User: A histidine on the target sits among side chains from both antibody chains. What surrounds it? The target is the carrier domain of the highly reducing polyketide synthase rstn3 from Aspergillus nomiae NRRL.

Target: AVKVTTLGLILARFSKLVLLPVHKIDPGKALAHYGMDSMISAELKSWAWKEFTVDLPFLGLLDQSLTFDDLAEKVVALA

Starting antibody Fv: VH: QVQLVQSGAEVKKPGASVKVSCKAFGYTFTKYLMHWVRQAPGQGLEWVGWIVLSSVLTNYAQKFQGRVTMTRDTSISTAYMELSRLRSDDTAVYYCARTGFSNDDEEIWGQGTMVTVSS VL: DIQMTQSPSSVSASVGDRVTIACRASESVSNYLNWYQQRPGKAPQLLIYAASSLASGVPSRFSGSGSGTDFTLTINSLQPEDFATYYCQQDLNLPFTFGGGTKLEIK

Modelled complex:
């Protein structure tokens, strides 16, 4: 429940950052697959602090294998 | 052959609930999204919501919040839509529609399930 | 919610005619605009996705154009099987929304 809600929020934010509709983003794939870059990483880090009071490492968000599912679990664990 | 087969027509009284099923054939069920779209007689199309079939992540149109539940049973490749506290203006054909995350994925619609709500 | 407005609501045309149908979004949907055909008694079928891309198996007489808020479906050389209702639909933002439909009738 908490993880699914967190996943939904992450997908909604990422969708707006990359201008890709949420239903075109597979949560089981890596953020890198959908155009994650250093600018988007900085935006997500700032947003995660504001939204969850969670400090996501900038370089961790650029991990080529990090999926949306993984990120949701990480956010829940750190919150 | 890839197809979606929906459960049969339902006649319900106001205040009851209905659960429509949508069984998938010929593909890996959990790779996709399932949308539900309804169409009242003589009217246009109305999106009800969707479910990500690999998880239980759902999104419902606001007018159905609190009355609709979308679920799936991966063991039998079947998606469900349950609508509660039915009223006469819920009378419609209800469609399931599979979409993928890529534009290359073919969009597949079920045949529709007529739900009639009358006293 | 993004409102989708179609015009006209109905159009009468003859086999061989060229028909255009307009769709306007209340805010930009970029190119996330789909067109559906629905024949009487049948499920909708996707015709056009991403504003201008033909879905698999759709005849080349169908074309879509536009971006942002203003979109057009064009049917060149109308065939008897094209008499149906057409819907635009945006899939940029939830909730997804459809236009009110355009019924294409034989003259």
């Amino acid at each position: 429940a908490v993880k699914v809600t967190t996943l939904g929020l992450i997908l909604a934010r990422f969708s707006k950052l990359v201008l890709l509709p949420v239903h075109k983003i597979d949560p089981g794939k890596a953020l890198a697959h959908y155009g994650m870059d250093s600018m988007i990483s900085a935006e997500l880090k700032s947003w995660a602090w504001k939204e969850f009071t969670v400090d996501l490492p900038f370089l961790g968000l650029l991990d080529q294998s990090l999926t949306f599912d993984d990120l949701a679990e990480k956010v829940v664990a750190l919150a | 052959q890839v197809q979606l087969v929906q459960s049969g027509a339902e006649v319900k009284k106001p205040g009851a609930s209905v659960k429509v099923s949508c069984k998938a054939f010929g593909y890996t069920f959990t790779k996709y999204l399932m949308h539900w779209v309804r169409q009242a007689p003589g009217q246009g199309l109305e999106w009800v919501g969707w479910i990500v079939l690999s998880s239980v992540l759902t999104n419902y149109a606001q007018k159905f919040q609190g009355r609709v539940t979308m679920t799936r049973d991966t063991s039998i490749s079947t998606a469900y839509m349950e609508l509660s506290r039915l009223r006469s203006d819920d009378t419609a054909v209800y469609y399931c529609a599979r979409t993928g995350f890529s534009n290359d994925d073919e969009e597949i619609w079920g045949q529709g399930t007529m739900v009639t709500v009358s006293s | 919610d993004i409102q989708m407005t179609q015009s006209p609501s109905s159009v009468s045309a003859s086999v061989g005619d060229r028909v255009t149908i307009a769709c306007r979004a209340s805010e930009s949907v970029s190119n996330y605009l789909n067109w559906y055909q629905q024949r009487p008694g049948k499920a909708p079928q996707l015709l056009i996705y991403a504003a201008s891309s033909l879905a698999s198996g759709v005849p080349s007489r169908f074309s879509g154009s536009g971006s942002g808020t203003d979109f057009t479906l064009t049917i060149n050389s109308l065939q008897p099987e094209d008499f149906a209702t057409y819907y635009c639909q945006q899939d940029l933002n939830l909730p997804f929304t459809f236009g009110g439909g355009t019924k294409l009738e034989i003259k």

Expert: That is H23, which meets heavy L33, light D91 and light F96. Heavy F101 lies across K24 through P27, and heavy L57 rests on helical V4 and G8. Antibody residues are marked heavy or light, the rest are the target's, and numbering is sequential along each chain. All structures and binding changes here are computed, with no measurement to confirm them.

User: What happens with heavy V to A at position 56, light N to I at 93 and light F to S at 96?

Expert: This step is predicted to weaken binding. Light F96 lies against H23, while the other two positions hardly engage the target. Losing that ring may be the cost, but the variant cannot be placed reliably.

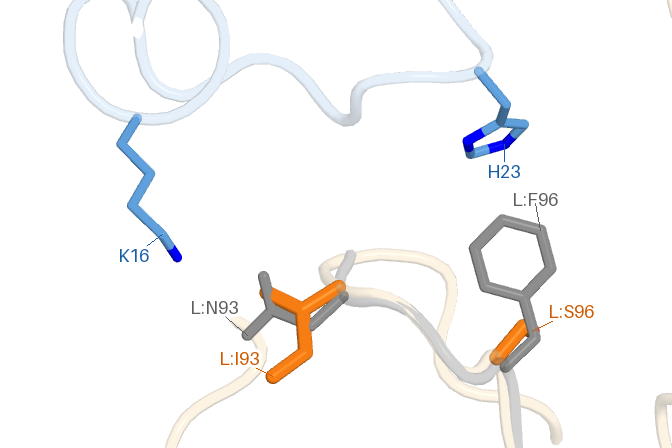
Light F to S at 96 and N to I at 93 are overlaid on the earlier pose near K16 and H23, with old side chains gray, new ones orange and target residues blue. Here and below, any dashes link polar atoms that lie close in one sampled model; a bond that most other predictions lack is treated as absent in the text.

User: And heavy F to W at position 101 with N to S at 103?

Expert: Predicted binding weakens sharply. No dependable pose emerges, though tryptophan may fit K24 through P27 poorly, and serine may be too short for heavy N103's hydrogen bond to K24.

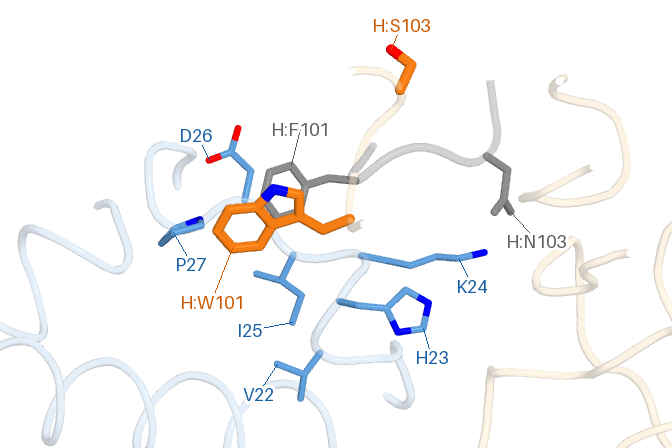
Heavy F to W at 101 and N to S at 103 appear beside V22 through P27.

User: Heavy V to I at position 56, with light D to F at 91 and L to V at 92?

Expert: These are predicted to weaken binding greatly. Heavy V56 and light L92 only graze the target, whereas light D91 hydrogen-bonds to H23. Burying that polar contact under a hydrophobic ring is a plausible cause, although the new geometry is uncertain.

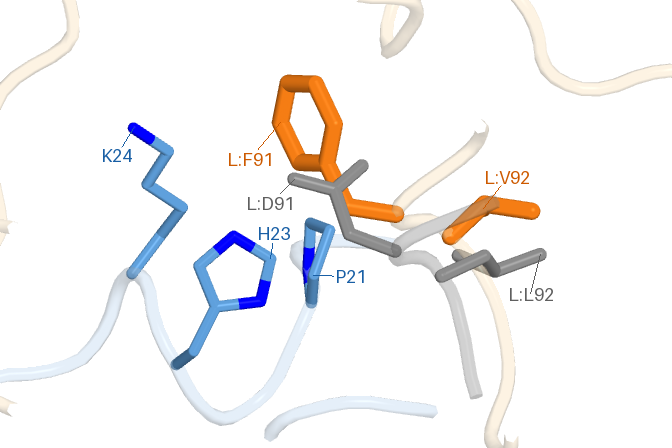
Light D to F at 91 and L to V at 92 are shown with P21, H23 and K24.

User: What about heavy L to S at position 57 and F to K at 101?

Expert: Much weaker binding is predicted. The variant has no trustworthy pose, but polar replacements probably sacrifice hydrophobic packing at V4 and around P27.

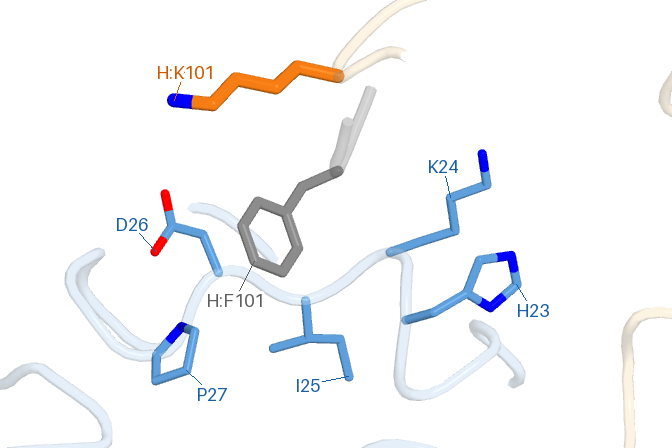
Heavy F to K at 101 is overlaid on the earlier pose beside H23 through P27.

User: Heavy L to I at position 57 and F to Y at 101, plus light D to S at 91?

Expert: Together they are predicted to weaken binding severely. The heavy substitutions are conservative, yet contacts with V4, P27 and H23 are all at stake. Without a reliable structure, the cause stays open.

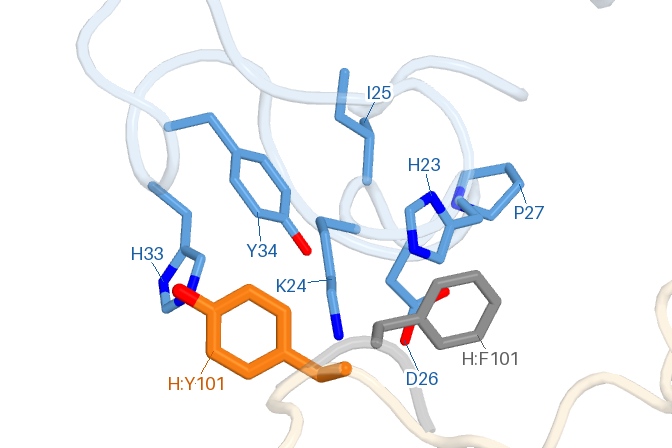
Heavy F to Y at 101 is superimposed on the earlier pose near H23 through P27, H33 and Y34.

User: Heavy L to V at position 57 and G to Y at 100, with light L to I at 94?

Expert: The prediction is far weaker binding. Heavy G100 just brushes H23 and K24, so tyrosine may lack room, while valine may reach V4 less well. The new arrangement is unresolved.

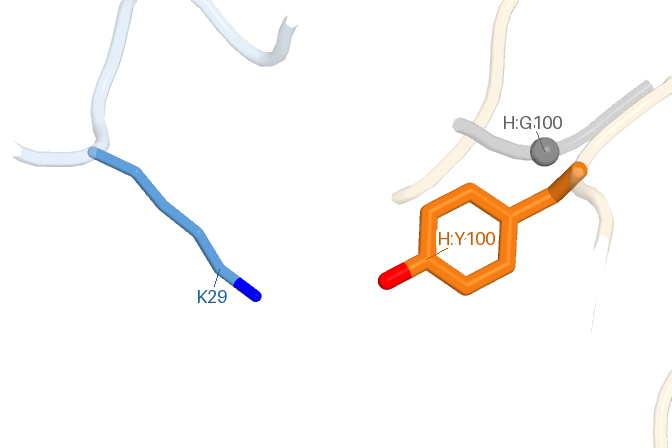
Heavy G to Y at 100 is overlaid on the earlier pose with K29.

User: How about heavy V to W at position 52 and V to G at 56?

Expert: This pair is predicted to strengthen binding and becomes the working design. Heavy V52 has no lasting contact, but tryptophan reaches L11, V22 and P27, and covering that hydrophobic patch probably helps. Heavy position 56 still skims V4, while heavy F101 stops packing against K24.

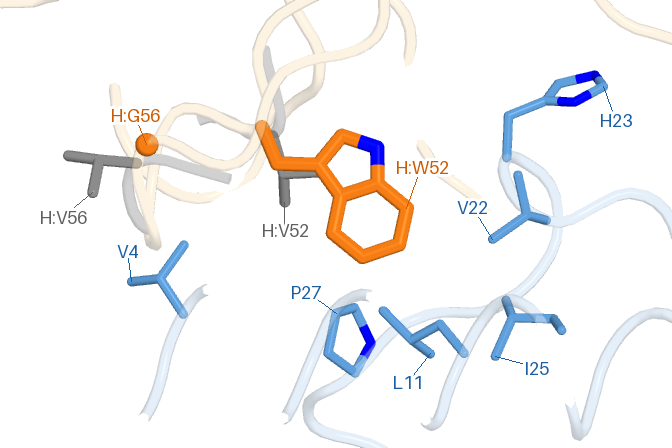
Heavy V to W at 52 and V to G at 56 appear with V4, L11, V22 and P27.

User: From there, heavy F to R at position 101 and N to D at 103?

Expert: Binding is predicted to weaken greatly. A charged side chain replaces the ring covering I25, D26 and P27, which may outweigh any attraction between aspartate and K24. No reliable pose tests that idea.

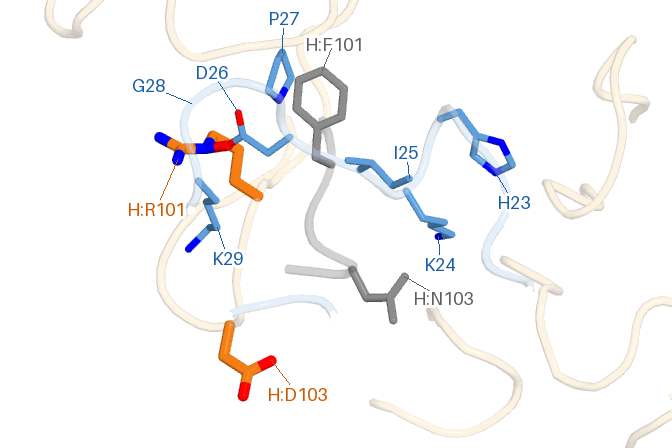
Heavy F to R at 101 and N to D at 103 are drawn with H23 through K29.

User: Heavy W to Y at position 50 and W to M at 52, with light F to L at 96?

Expert: This step is predicted to strengthen binding greatly, and all three substitutions carry forward. Heavy Y50 keeps H23 and heavy M52 keeps L11 and P27, both releasing V22. Light L96 and light D91 ease away from H23, but light L94 settles against V22 and H23, and heavy F101 regains K24. Smaller side chains may let the loops seat better, though no single substitution can take the credit.

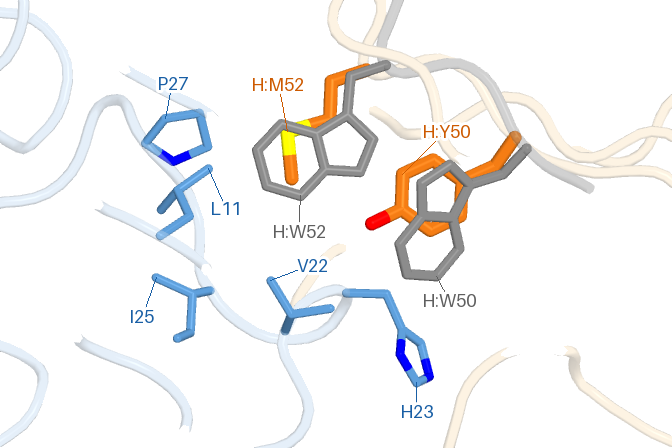
Heavy W to Y at 50 and W to M at 52 appear with L11, V22, H23 and P27.

User: Light L to S at position 94 and L to F at 96?

Expert: Predicted binding strengthens, making this the working design. Light S94 gives up V22 and H23, but the restored light F96 and light D91 both press against H23, and heavy M52 reaches V22. Better enclosure of the histidine may outweigh the loss.

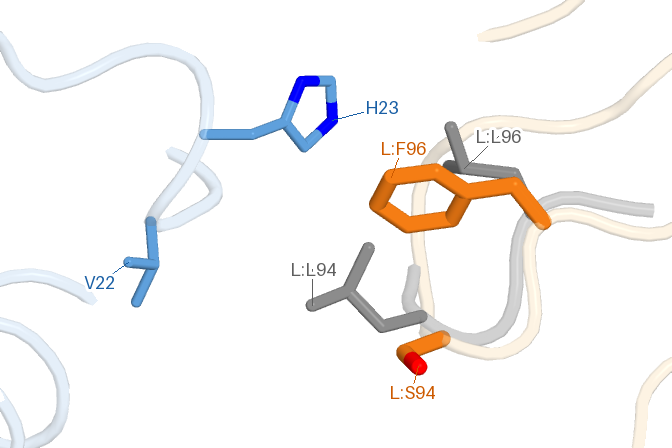
Light L to S at 94 and L to F at 96 are shown beside V22 and H23.

User: Heavy L to T at position 57 with light D to L at 91?

Expert: That is predicted to weaken binding drastically. The pose is uncertain, but leucine cannot reproduce light D91's salt bridge with K24, and threonine offers V4 and G8 less hydrophobic surface.

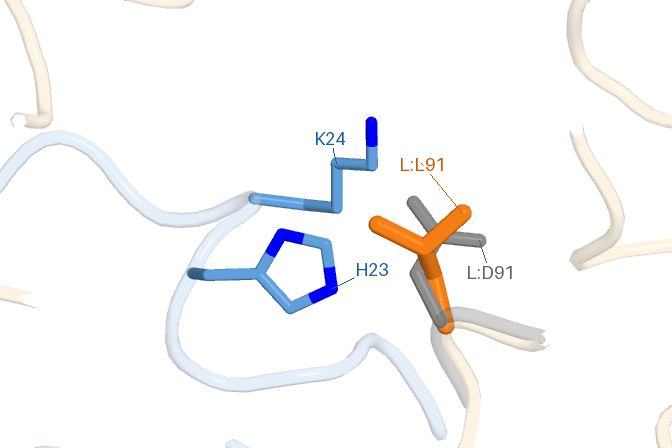
Light D to L at 91 is overlaid on the earlier pose near H23 and K24.

User: Heavy L to N at position 57 and F to W at 101?

Expert: Far weaker binding is expected. A polar amide may suit V4 and G8 poorly, and the larger ring may disturb packing along K24 through P27, but the variant finds no convincing placement.

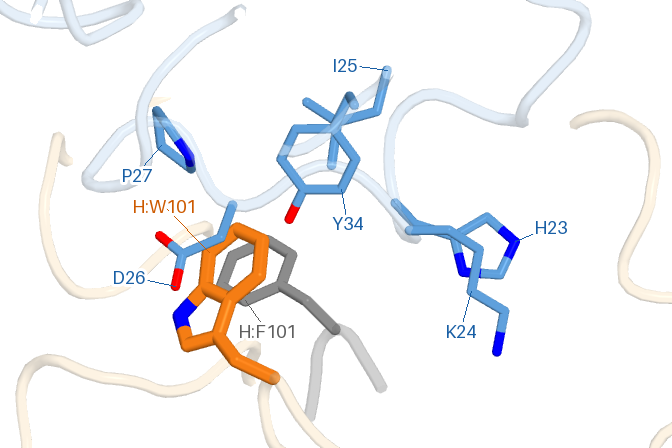
Heavy F to W at 101 is superimposed on the earlier pose with H23 through P27 and Y34.

User: Heavy Y to W at position 50, M to Y at 52 and F to W at 101?

Expert: These are predicted to weaken binding greatly. The contacts do not explain it: heavy W50 adds V22, heavy Y52 hydrogen-bonds to the backbones of V22 and I25, and heavy W101 adds H23 and a bond to the I25 backbone. Crowding is one possibility.

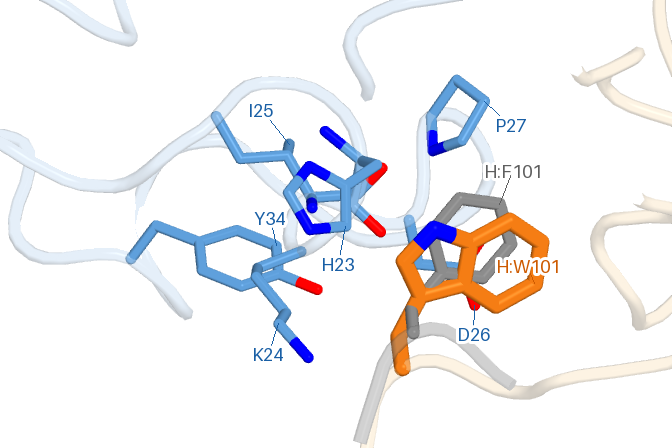
Heavy F to W at 101 appears beside H23 through P27 and Y34.

User: Heavy F to Y at position 101 with light Y to V at 32?

Expert: Binding weakens in the prediction. Heavy Y101 keeps the ring's contacts and adds H23, but light position 32 loses P21, and light D91 loses its salt bridge to K24. Those losses may be responsible.

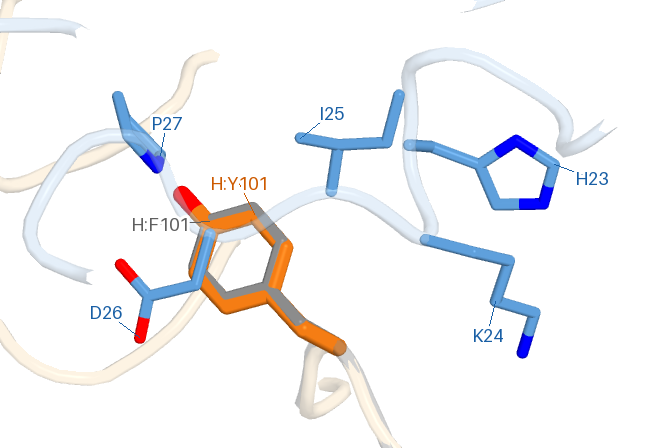
Heavy F to Y at 101 is drawn with H23 through P27.

User: Heavy Y to F at position 50, M to L at 52 and F to P at 101?

Expert: This combination is predicted to weaken binding sharply. Proline removes the aromatic face covering K24 through P27 and may bend the loop, although no dependable structure separates its effect from the others.

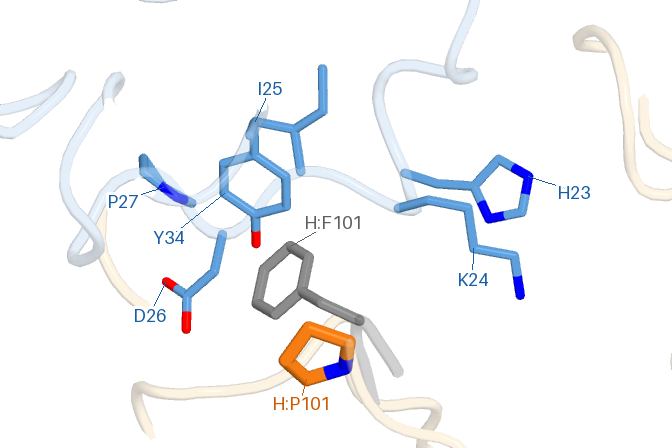
Heavy F to P at 101 is overlaid on the earlier pose near H23 through P27 and Y34.

User: Heavy G to I at position 56 and L to M at 57?

Expert: The pair is predicted to weaken binding. Heavy I56 meets V4, but heavy position 57 shifts from V4 and G8 to L11, which heavy M52 loses. The methionines may compete for one spot.

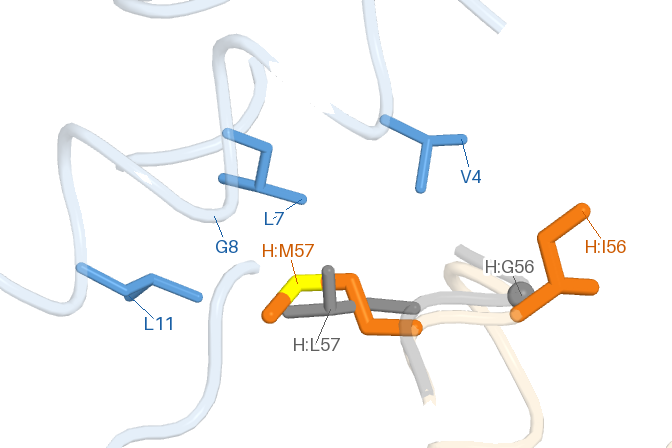
Heavy G to I at 56 and L to M at 57 appear with V4, L7, G8 and L11.

User: Which design comes out best?

Expert: The working design with heavy Y50, heavy M52, heavy G56 and light S94, which is predicted to bind far more strongly than the start.

Its sequence: VH: QVQLVQSGAEVKKPGASVKVSCKAFGYTFTKYLMHWVRQAPGQGLEWVGYIMLSSGLTNYAQKFQGRVTMTRDTSISTAYMELSRLRSDDTAVYYCARTGFSNDDEEIWGQGTMVTVSS VL: DIQMTQSPSSVSASVGDRVTIACRASESVSNYLNWYQQRPGKAPQLLIYAASSLASGVPSRFSGSGSGTDFTLTINSLQPEDFATYYCQQDLNSPFTFGGGTKLEIK

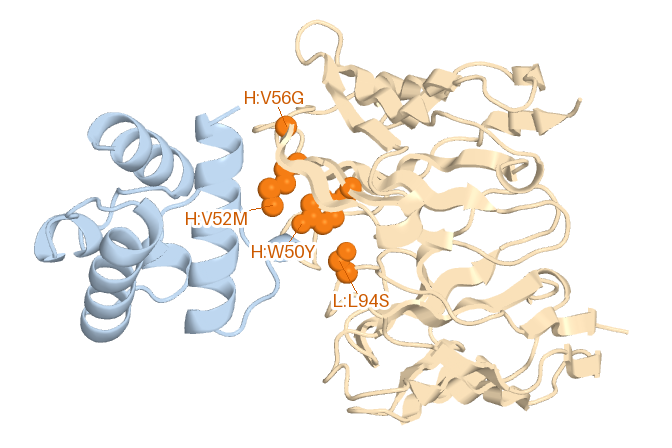
The whole final complex shows the target pale blue, the antibody pale orange and side chains differing from the start as orange spheres.

User: What does this target want from a binder?

Expert: The predictions favor enclosing H23 with heavy L33 and the rings of heavy Y50 and light F96, while acidic light D91 and polar heavy N103 engage K24. They favor hydrophobic cover nearby: flexible heavy M52 over L11, V22 and P27, heavy L57 against V4 and G8, heavy F101 along K24 through P27, and light Y32 on P21.

They argue against piling large rings into heavy positions 50, 52 and 101. Every variant replacing heavy L57, heavy F101 or light D91 also fares worse, though always with accompanying substitutions, so the predictions favor keeping that leucine, phenylalanine and aspartate.